The target is an ACT domain-containing protein from Gudongella.

Target sequence: MTKTLHAMVKNGPESLMRITGLMKRRGCEVKSLRLELDEDSSMSTLVITLGANDDEMDNIIMQMRRFQDVFQLIEKYN

Starting nanobody, numbered sequentially rather than by an antibody scheme: EVQLVESGGGLVQPGGSLRLSCAASGRTFSILAMGWFRQAPGKGRELVASIYSEGGRTYYPDSVEGRFTISRDNAKRMVYLQMNSLRAEDTAVYYCAAAVLTESGPRWSYWGQGTQVTVSS

Structure prediction before any mutation:
């Protein structure tokens, strides 16, 4: 299945490194990724579109929610 | 379609405390996060506290960490900022803001009118 995830993450490269590291470890298909920083809010907007089977998608989402740099994660279907 | 109204600003001595309140109305179910921003004269706006709908996590920049506390009362649709150990550099207009999901991702789309906080001896 394909899902688009929208996240609010702390500014800086650490959050992106953790998220892309997870994608690599799980071998999921990353179809697109956009990160926009906002210095005023100290948070970045991350929009990522993934391909994975249903169970693997749920595991990926669960793990992303546990990252200390990920403050909000919203699932959206494409 | 979200309205935010701040209150609680005022004049306070250095080292003092102040509690700001933000009342939210309208389609509040769509709110992903609530935050307090401040803007001093001639300076850019900066976030000083935020609270997120998932897990109730909070964030504070180093400049206020340990002095400011954000909290919410979902039943009353209220968000608060407790400011302790206030300093002259905390003088600013404080704004309540709400983030919602837009087509381009989460954005701070709704803002209150602001409330003045002045820290002066």
């Amino acid at each position: 299945m394909t899902k688009t995830l929208h996240a609010m993450v702390k500014n800086g490269p650490e959050s992106l490194m953790r998220i892309t590291g997870l994608m690599k470890r799980r071998g999921c298909e990353v179809k697109s990724l956009r990160l926009e920083l906002d210095e005023d809010s100290s948070m970045s907007t991350l929009v990522i579109t993934l391909g994975a089977n249903d169970d693997e998608m749920d595991n990926i989402i669960m793990q992303m929610r546990r990252f200390q740099d990920v403050f909000q994660l919203i699932e959206k279907y494409n | 379609e979200v309205q935010l109204v701040e209150s609680g600003g005022g004049l306070v001595q250095p080292g003092g405390s102040l509690r700001l309140s933000c009342a939210a109305s309208g389609r509040t179910f769509s709110i992903l996060a609530m935050g307090w921003f401040r803007q001093a004269p001639g300076k850019g706006r900066e976030l000083v506290a935020s609270i997120y709908s998932e897990g109730g996590r909070t964030y504070y920049p180093d400049s206020v960490e340990g002095r400011f506390t954000i909290s919410r009362d979902n039943a009353k649709r209220m968000v608060y900022l407790q400011m302790n150990s206030l300093r002259a550099e905390d003088t600013a207009v404080y704004y309540c803001a709400a983030a919602v999901l837009t087509e381009s991702g989460p954005r701070w789309s709704y803002w209150g009118q602001g409330t003045q906080v002045t820290v002066s001896s």

Nothing here is measured: all structures and binding effects are computational predictions.

## Trial 1: Y52F/P106I

In the starting binder, Y52 of CDR2 rests on target M8 and F71, while P106 of CDR3 lies against target M8 and T45, with a backbone hydrogen bond to T45. The predicted effect of Y52F/P106I is favorable for binding, and this design becomes the incumbent.

F52 adds target M43 to its contacts. I106 keeps the backbone bond and spreads over target H6, A7, M8 and Q72, and the binder's framework R45 gains a salt bridge to target D40. Better nonpolar coverage around M8 is a plausible reason, though neither change can be credited alone.

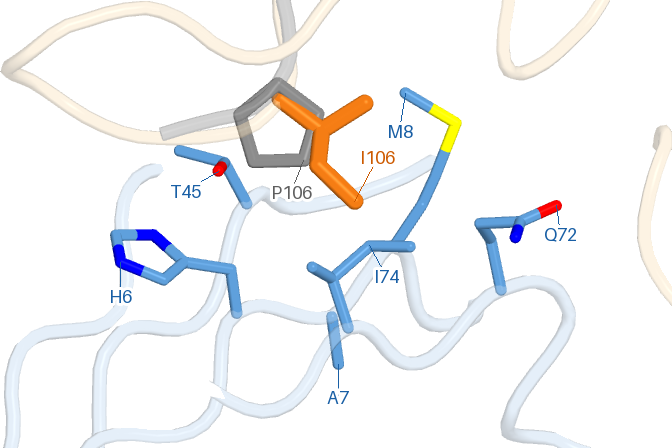
P106I beside target H6, A7, M8, T45 and Q72, with the old side chain gray, the new one orange and target residues blue. The close-ups each come from a single predicted structure, whose polar contacts are dashed; the description keeps to bonds found in a majority of the models.

## Trial 2: F52Q/I106R/R107L

Binder F52 and I106 both cover target M8, and binder R107 forms a salt bridge with target E36, close to the like charge of target R34. As a result of F52Q/I106R/R107L, predicted affinity falls sharply.

No reliable binding arrangement emerges. I suspect that polar and charged side chains are costly to bury against methionine, and the leucine also forfeits the salt bridge.

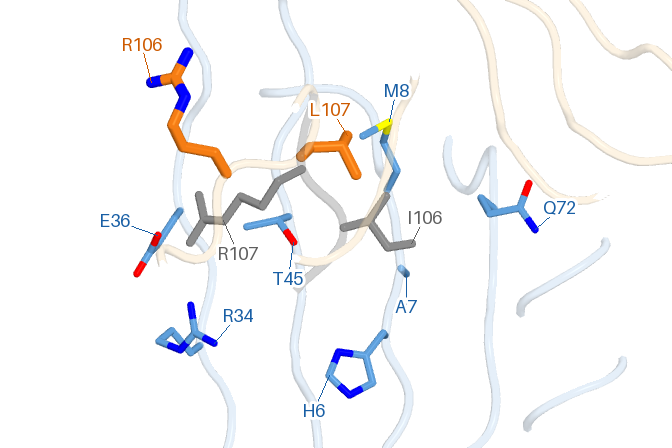
I106R and R107L laid onto the earlier design's pose, near target M8, R34, E36 and T45.

## Trial 3: L32F/S53K/G105S

Binder L32 leans on target Q72 and I74, S53 hydrogen-bonds to that glutamine, and G105 skims target H6, R34, T45 and V47. Modelled binding after L32F/S53K/G105S is worse than the incumbent's.

F32 and S105 keep the same neighbors, and K53 holds Q72 through a backbone hydrogen bond. Binder I106, however, loses its backbone bond to target T45, so the added bulk may be nudging CDR3 out of place.

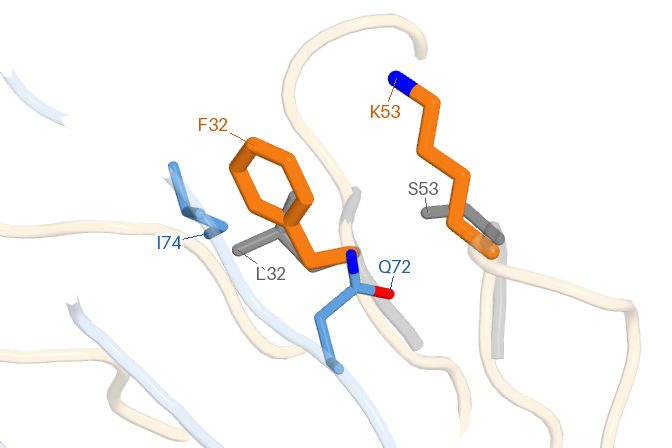
L32F and S53K next to target Q72 and I74.

## Trial 4: Y59F/S104D

Binder Y59 sits on target M43 and F71, and S104 makes a backbone hydrogen bond with target R34. Swap in Y59F/S104D and the design is predicted to bind much like the incumbent, which stays.

F59 retains the ring contacts and adds target S42, while D104 keeps the backbone bond. The tyrosine hydroxyl looks dispensable, and an acid near R34 brings no evident benefit.

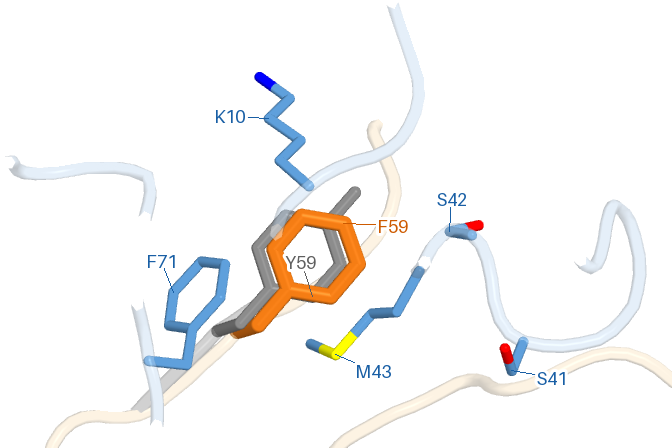
Y59F with target S42, M43 and F71.

## Trial 5: R57V/L101Y

Binder R57 hydrogen-bonds to the backbone of target F67, Q68 and V70 and lies against Q68 and F71. Binder L101 touches target H6. My read on R57V/L101Y from the prediction is a large loss in affinity.

The complex is too uncertain to assign contacts. Valine cannot replace arginine's side-chain hydrogen bonds, which is a likely cost, although the larger ring at 101 may contribute.

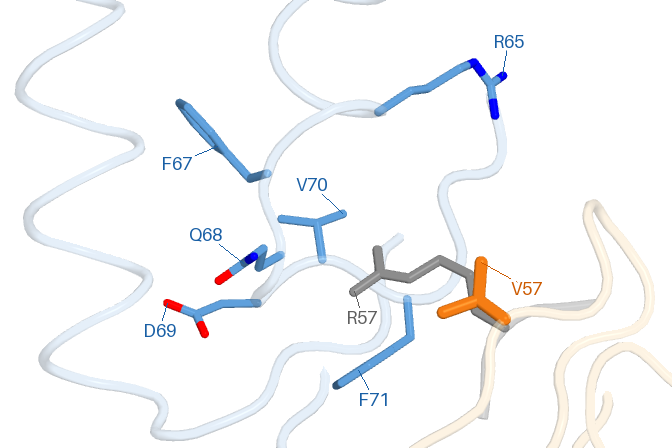
R57V beside target F67, Q68, V70 and F71.

## Trial 6: S50T/F52V/S53D

In the binder, S50 grazes target M43, F52 covers target M8, M43 and F71, and S53 bonds to target Q72. The computed effect of S50T/F52V/S53D is strongly unfavorable for binding.

T50 now presses on M43, but V52 reaches only F71 and D53 gives up the hydrogen bond. Binder E54 also loses its backbone-mediated bonds to target Q72 and L73. Valine probably leaves too much of the ring's space empty, compounding the loss of polar contacts.

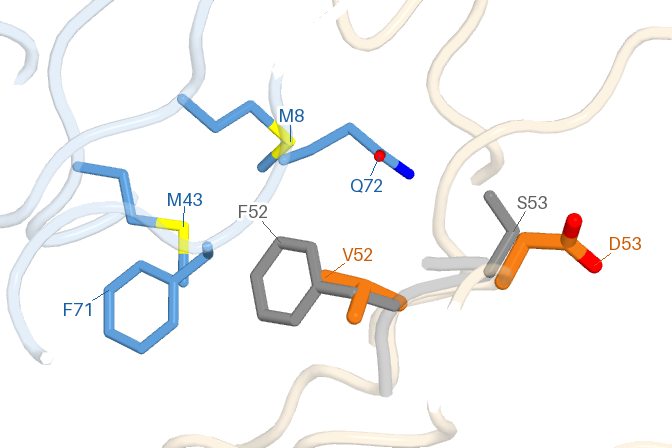
F52V and S53D among target M8, M43, F71 and Q72.

## Trial 7: S53P/R57P

Binder S53 and R57 supply hydrogen bonds to target Q72 and the backbone just before it. With S53P/R57P, predicted affinity drops steeply.

The binder docks differently, with P53 against target F71 and P57 just brushing target S42. Proline donates no hydrogen bonds and restricts the backbone, so CDR2 may lose both its attachments and its shape.

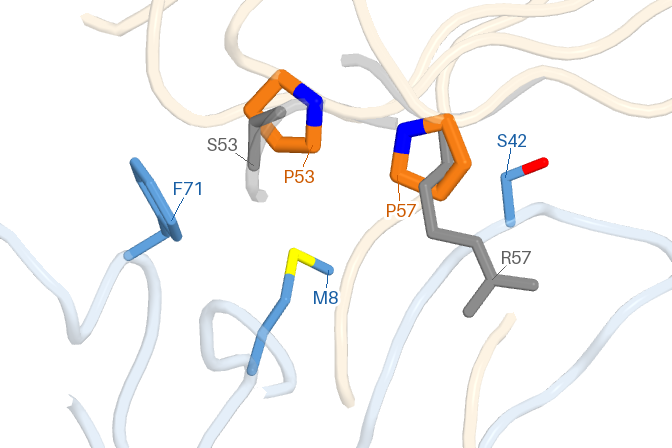
R57P and S53P near target M8, S42 and F71, with the old binder laid onto the new pose.

## Trial 8: F52I/I106T

Binder F52 and I106 share target M8, with the isoleucine extending to target H6, A7 and Q72. Binding after F52I/I106T is predicted to be far worse than the incumbent's.

The binder cannot be placed with confidence. Losing a flat ring while making 106 smaller and more polar presumably leaves the nonpolar patch poorly covered.

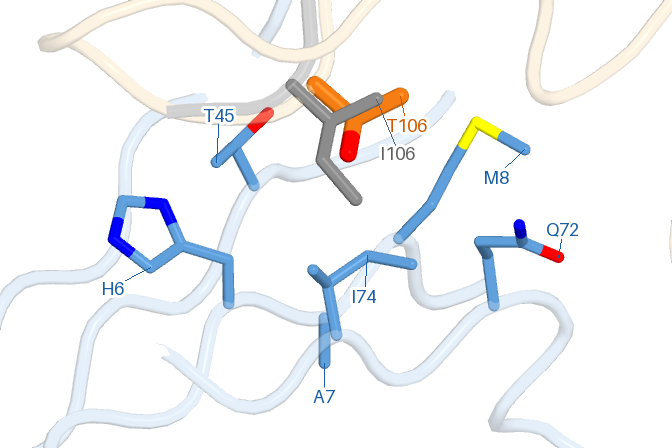
I106T with target H6, A7, M8, T45 and Q72.

## Trial 9: Y59F/R107H

Binder Y59 contacts target M43 and F71, and R107 pairs with target E36 near target R34. Swap in Y59F/R107H and expected binding stays about level, so the incumbent is kept.

F59 again adds target S42, and H107 settles against target T45. Losing the salt bridge may be offset by that packing and by relief of the repulsion from R34.

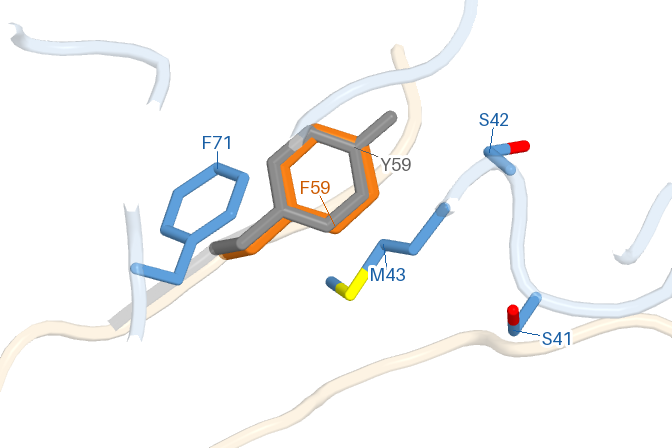
Y59F beside target S41, S42, M43 and F71.

## Trial 10: S50F/S53Y/G105N

Binder S50 lightly touches target M43, S53 bonds to target Q72, and G105 passes close to target T45 and its neighbors. On S50F/S53Y/G105N, the computed verdict is probably a large loss in affinity.

F50 reaches target M8, M43 and F71, and N105 hydrogen-bonds to target E36 and T45. But Y53 finds no stable partner, binder F52 loses M43, and binder E54 loses its salt bridge to target R65. The new contacts seem to displace more valuable ones.

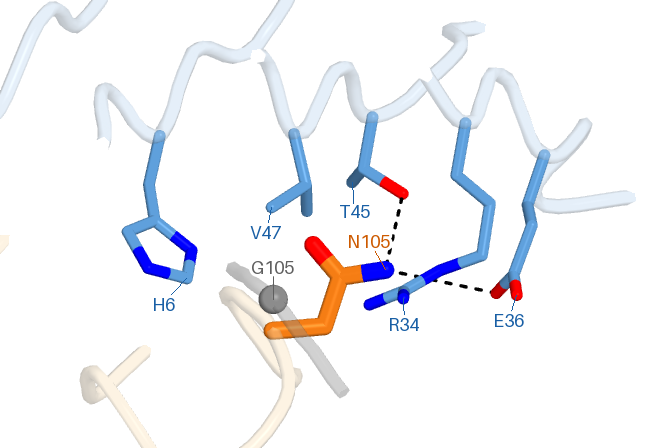
G105N among target H6, R34, E36, T45 and V47.

## Trial 11: S53T/G56N/R107Y

Binder S53 bonds to target Q72, G56 has no lasting target contact, and R107 faces the opposite charges of target R34 and E36. The predicted effect of S53T/G56N/R107Y is favorable, making this the new incumbent.

T53 preserves the bond to Q72, and N56 remains unengaged. Y107 hydrogen-bonds to both R34 and E36 and lies against target E36 and T45. A neutral side chain that serves both charges is my preferred explanation, although the trial does not isolate it.

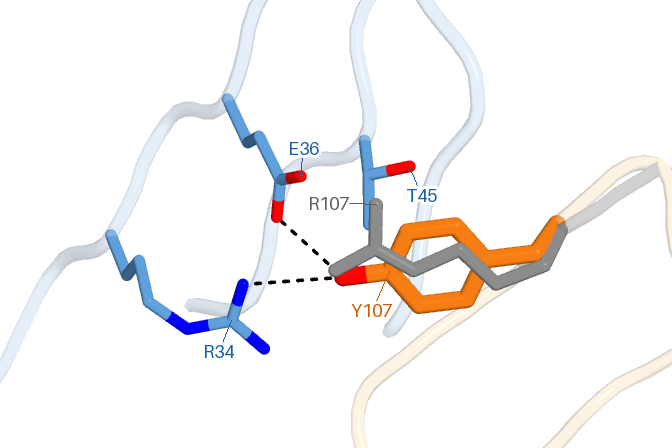
R107Y with target R34, E36 and T45.

## Trial 12: R57Y/I106W

Binder R57 holds the backbone of target F67, Q68 and V70, while I106 sits on target H6, A7, M8 and Q72. As a result of R57Y/I106W, modelled affinity decreases greatly.

Y57 only grazes target F71. W106 lies over target M8, M43, S44 and T45 and bonds to the backbone of A7 and S44, but binder T53, E54 and Y107 all lose hydrogen bonding. The tryptophan apparently cannot repay the loss of the arginine, and may itself shift the interface.

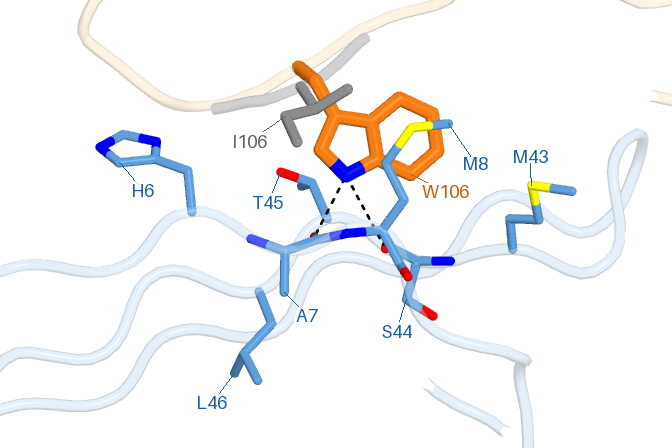
I106W beside target A7, M8, M43, S44 and T45.

## Trial 13: S50D/I106L

Binder S50 lies at the edge of target M43, and I106 covers the target strand from H6 to M8. Predicted binding after S50D/I106L is far below the incumbent's.

There is no dependable structure to inspect. Burying a carboxylate beside methionine could be enough to explain this, so I cannot tell whether leucine alone would be tolerated.

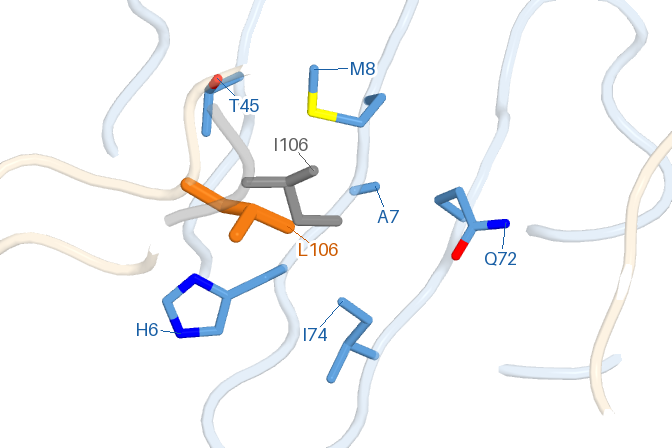
I106L near target H6, A7, M8 and Q72.

## Trial 14: E103K/S104T

Binder E103 makes only glancing contact with target H6, and S104 has its backbone bond to target R34. Swap in E103K/S104T and the design is expected to bind about as well as the incumbent, so neither change is kept.

Both contacts persist. Tolerance of a charge reversal suggests that 103 is peripheral, and the bond at 104 evidently does not require serine.

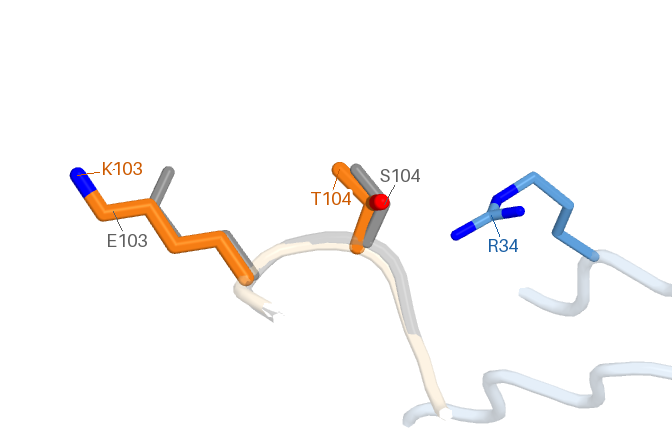
S104T and E103K with target R34.

## Trial 15: F52N/I106G

Binder F52 spans target M8, M43 and F71, and I106 meets target H6, A7, M8 and Q72. I read the prediction for F52N/I106G as a heavy loss in affinity.

N52 bonds to the backbone of F71 and touches F71 and Q72, but leaves both methionines. G106 retains only the backbone bond to target T45, and binder E54 loses its salt bridge. Hydrogen bonding seems a poor substitute for the missing nonpolar bulk.

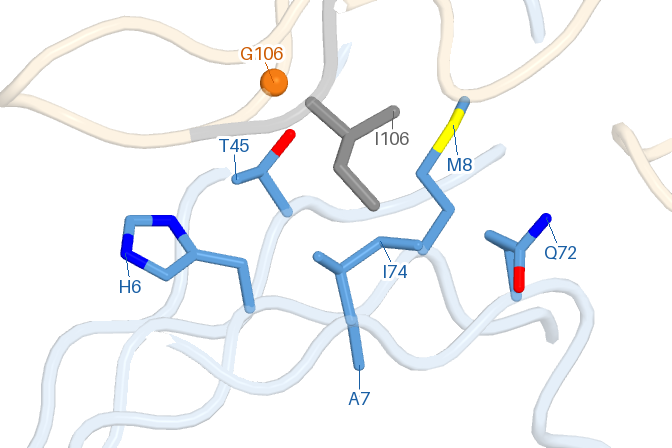
I106G beside target H6, A7, M8, T45 and Q72.

## Trial 16: F52L/G105Y

Binder F52 rests on target M8, M43 and F71, while G105 brushes target H6, R34, T45 and V47. The modelled effect of F52L/G105Y is very unfavorable for binding.

No convincing complex is obtained. Tyrosine may not fit where glycine passes so close to the target, and leucine may not reproduce the ring's packing.

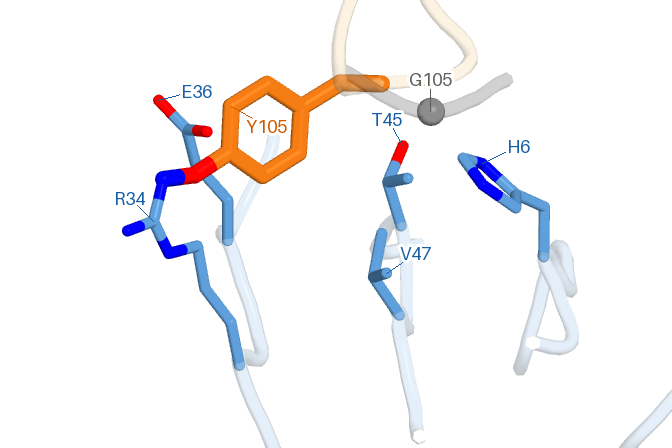
G105Y among target H6, R34, E36, T45 and V47.

## Trial 17: L101Q/S104E

In the incumbent, L101 lies against target H6 and I74, and S104 makes its backbone bond with target R34. With L101Q/S104E, computed affinity falls a long way.

The binding geometry is unresolved. Since aspartate and threonine are tolerated at 104, I lean toward the loss of leucine's nonpolar contact as the cause, without excluding the longer glutamate.

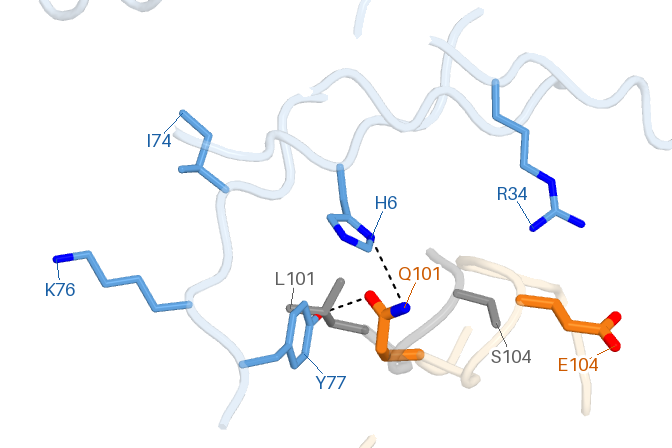
L101Q and S104E near target H6, R34 and I74.

## Trial 18: F52L/Y59W/G105S

Binder F52 and Y59 share target M43 and F71, and G105 skirts the target strands around T45. Binding after F52L/Y59W/G105S is predicted to be much worse than the incumbent's.

Again the placement is too uncertain to interpret. F52L and G105S each appear in earlier losing combinations, so the result says little about tryptophan at 59.

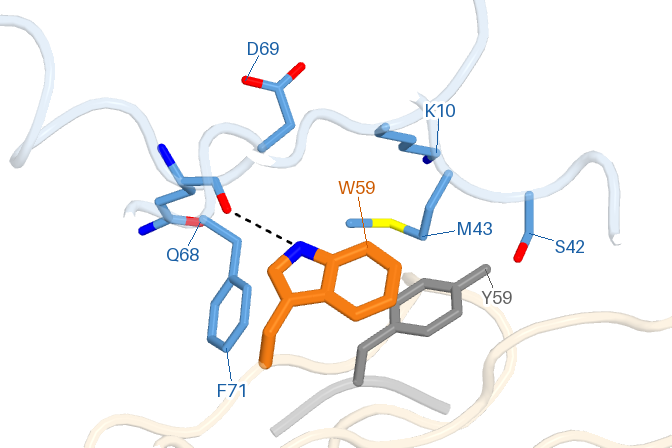
Y59W with target S42, M43 and F71.

## Trial 19: A33G/M34V

Neither A33 nor M34, in the binder's CDR1, makes sustained contact with the target. Swap in A33G/M34V and the design ends up a stronger binder in the prediction, becoming the incumbent.

G33 and V34 do not engage the target either. Binder F52 gains packing against target Q72 and binder E54 gains a hydrogen bond to it, while binder W108 leaves target M8. A small internal adjustment of the loops is possible, but the contacts do not establish the cause.

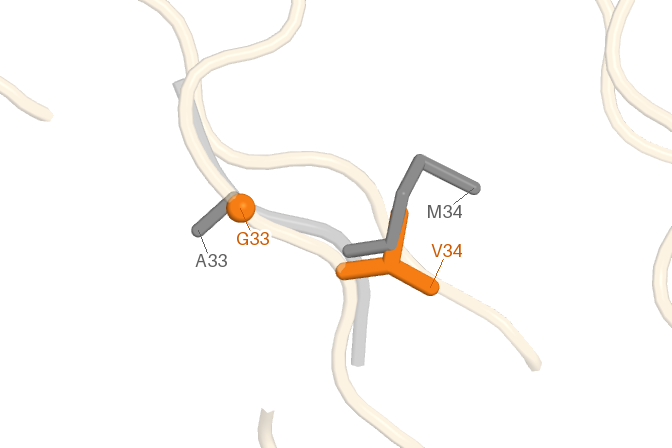
A33G and M34V, with no target residue close enough to be drawn.

## The resulting design

The best design carries Y52F/P106I, S53T/G56N/R107Y and A33G/M34V. It is predicted to bind far better than the start, and its interface is modelled with confidence.

Final sequence: EVQLVESGGGLVQPGGSLRLSCAASGRTFSILGVGWFRQAPGKGRELVASIFTEGNRTYYPDSVEGRFTISRDNAKRMVYLQMNSLRAEDTAVYYCAAAVLTESGIYWSYWGQGTQVTVSS

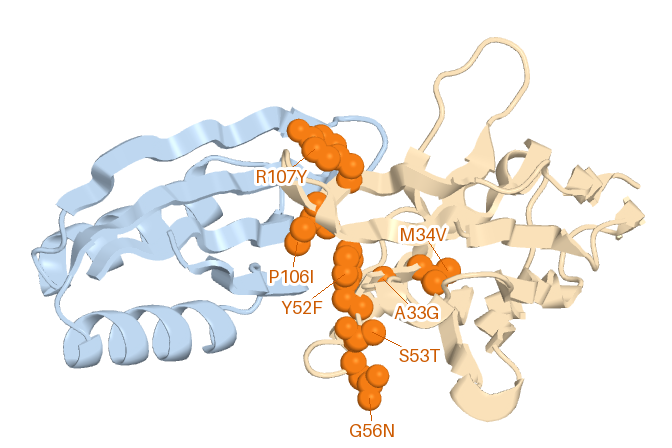
The whole final complex, with the target pale blue, the binder pale orange and side chains that differ from the start as orange spheres.

## What this target wants

The predictions favor close nonpolar coverage of target M8, M43 and F71, using phenylalanine at binder position 52, isoleucine at 106 and tyrosine or phenylalanine at 59. Binder L32 and L101 extend that coverage toward target I74.

Around this patch, they favor well-placed polar groups. Binder R57 holds the target backbone, at R65, F67 and V70 in the final design. A small hydroxyl side chain at 53 bonds to target Q72, binder E54 pairs with target R65, and tyrosine at 107 bridges target R34 and E36. Binder positions 104 and 106 make backbone bonds to target R34 and T45, while framework F37, R45 and L47 hold the target's D40–S41 loop. Glycine and valine at binder positions 33 and 34 are favored as a pair, apparently indirectly.

The predictions argue against removing the ring at 52 or the arginine at 57, replacing L101 or I106, enlarging 50 or 105, and putting charge, bulk or proline at 53. These warnings all come from combined changes, so individual blame remains an inference. The clearest room for variation is at binder positions 103 and 104 and in the hydroxyl of Y59.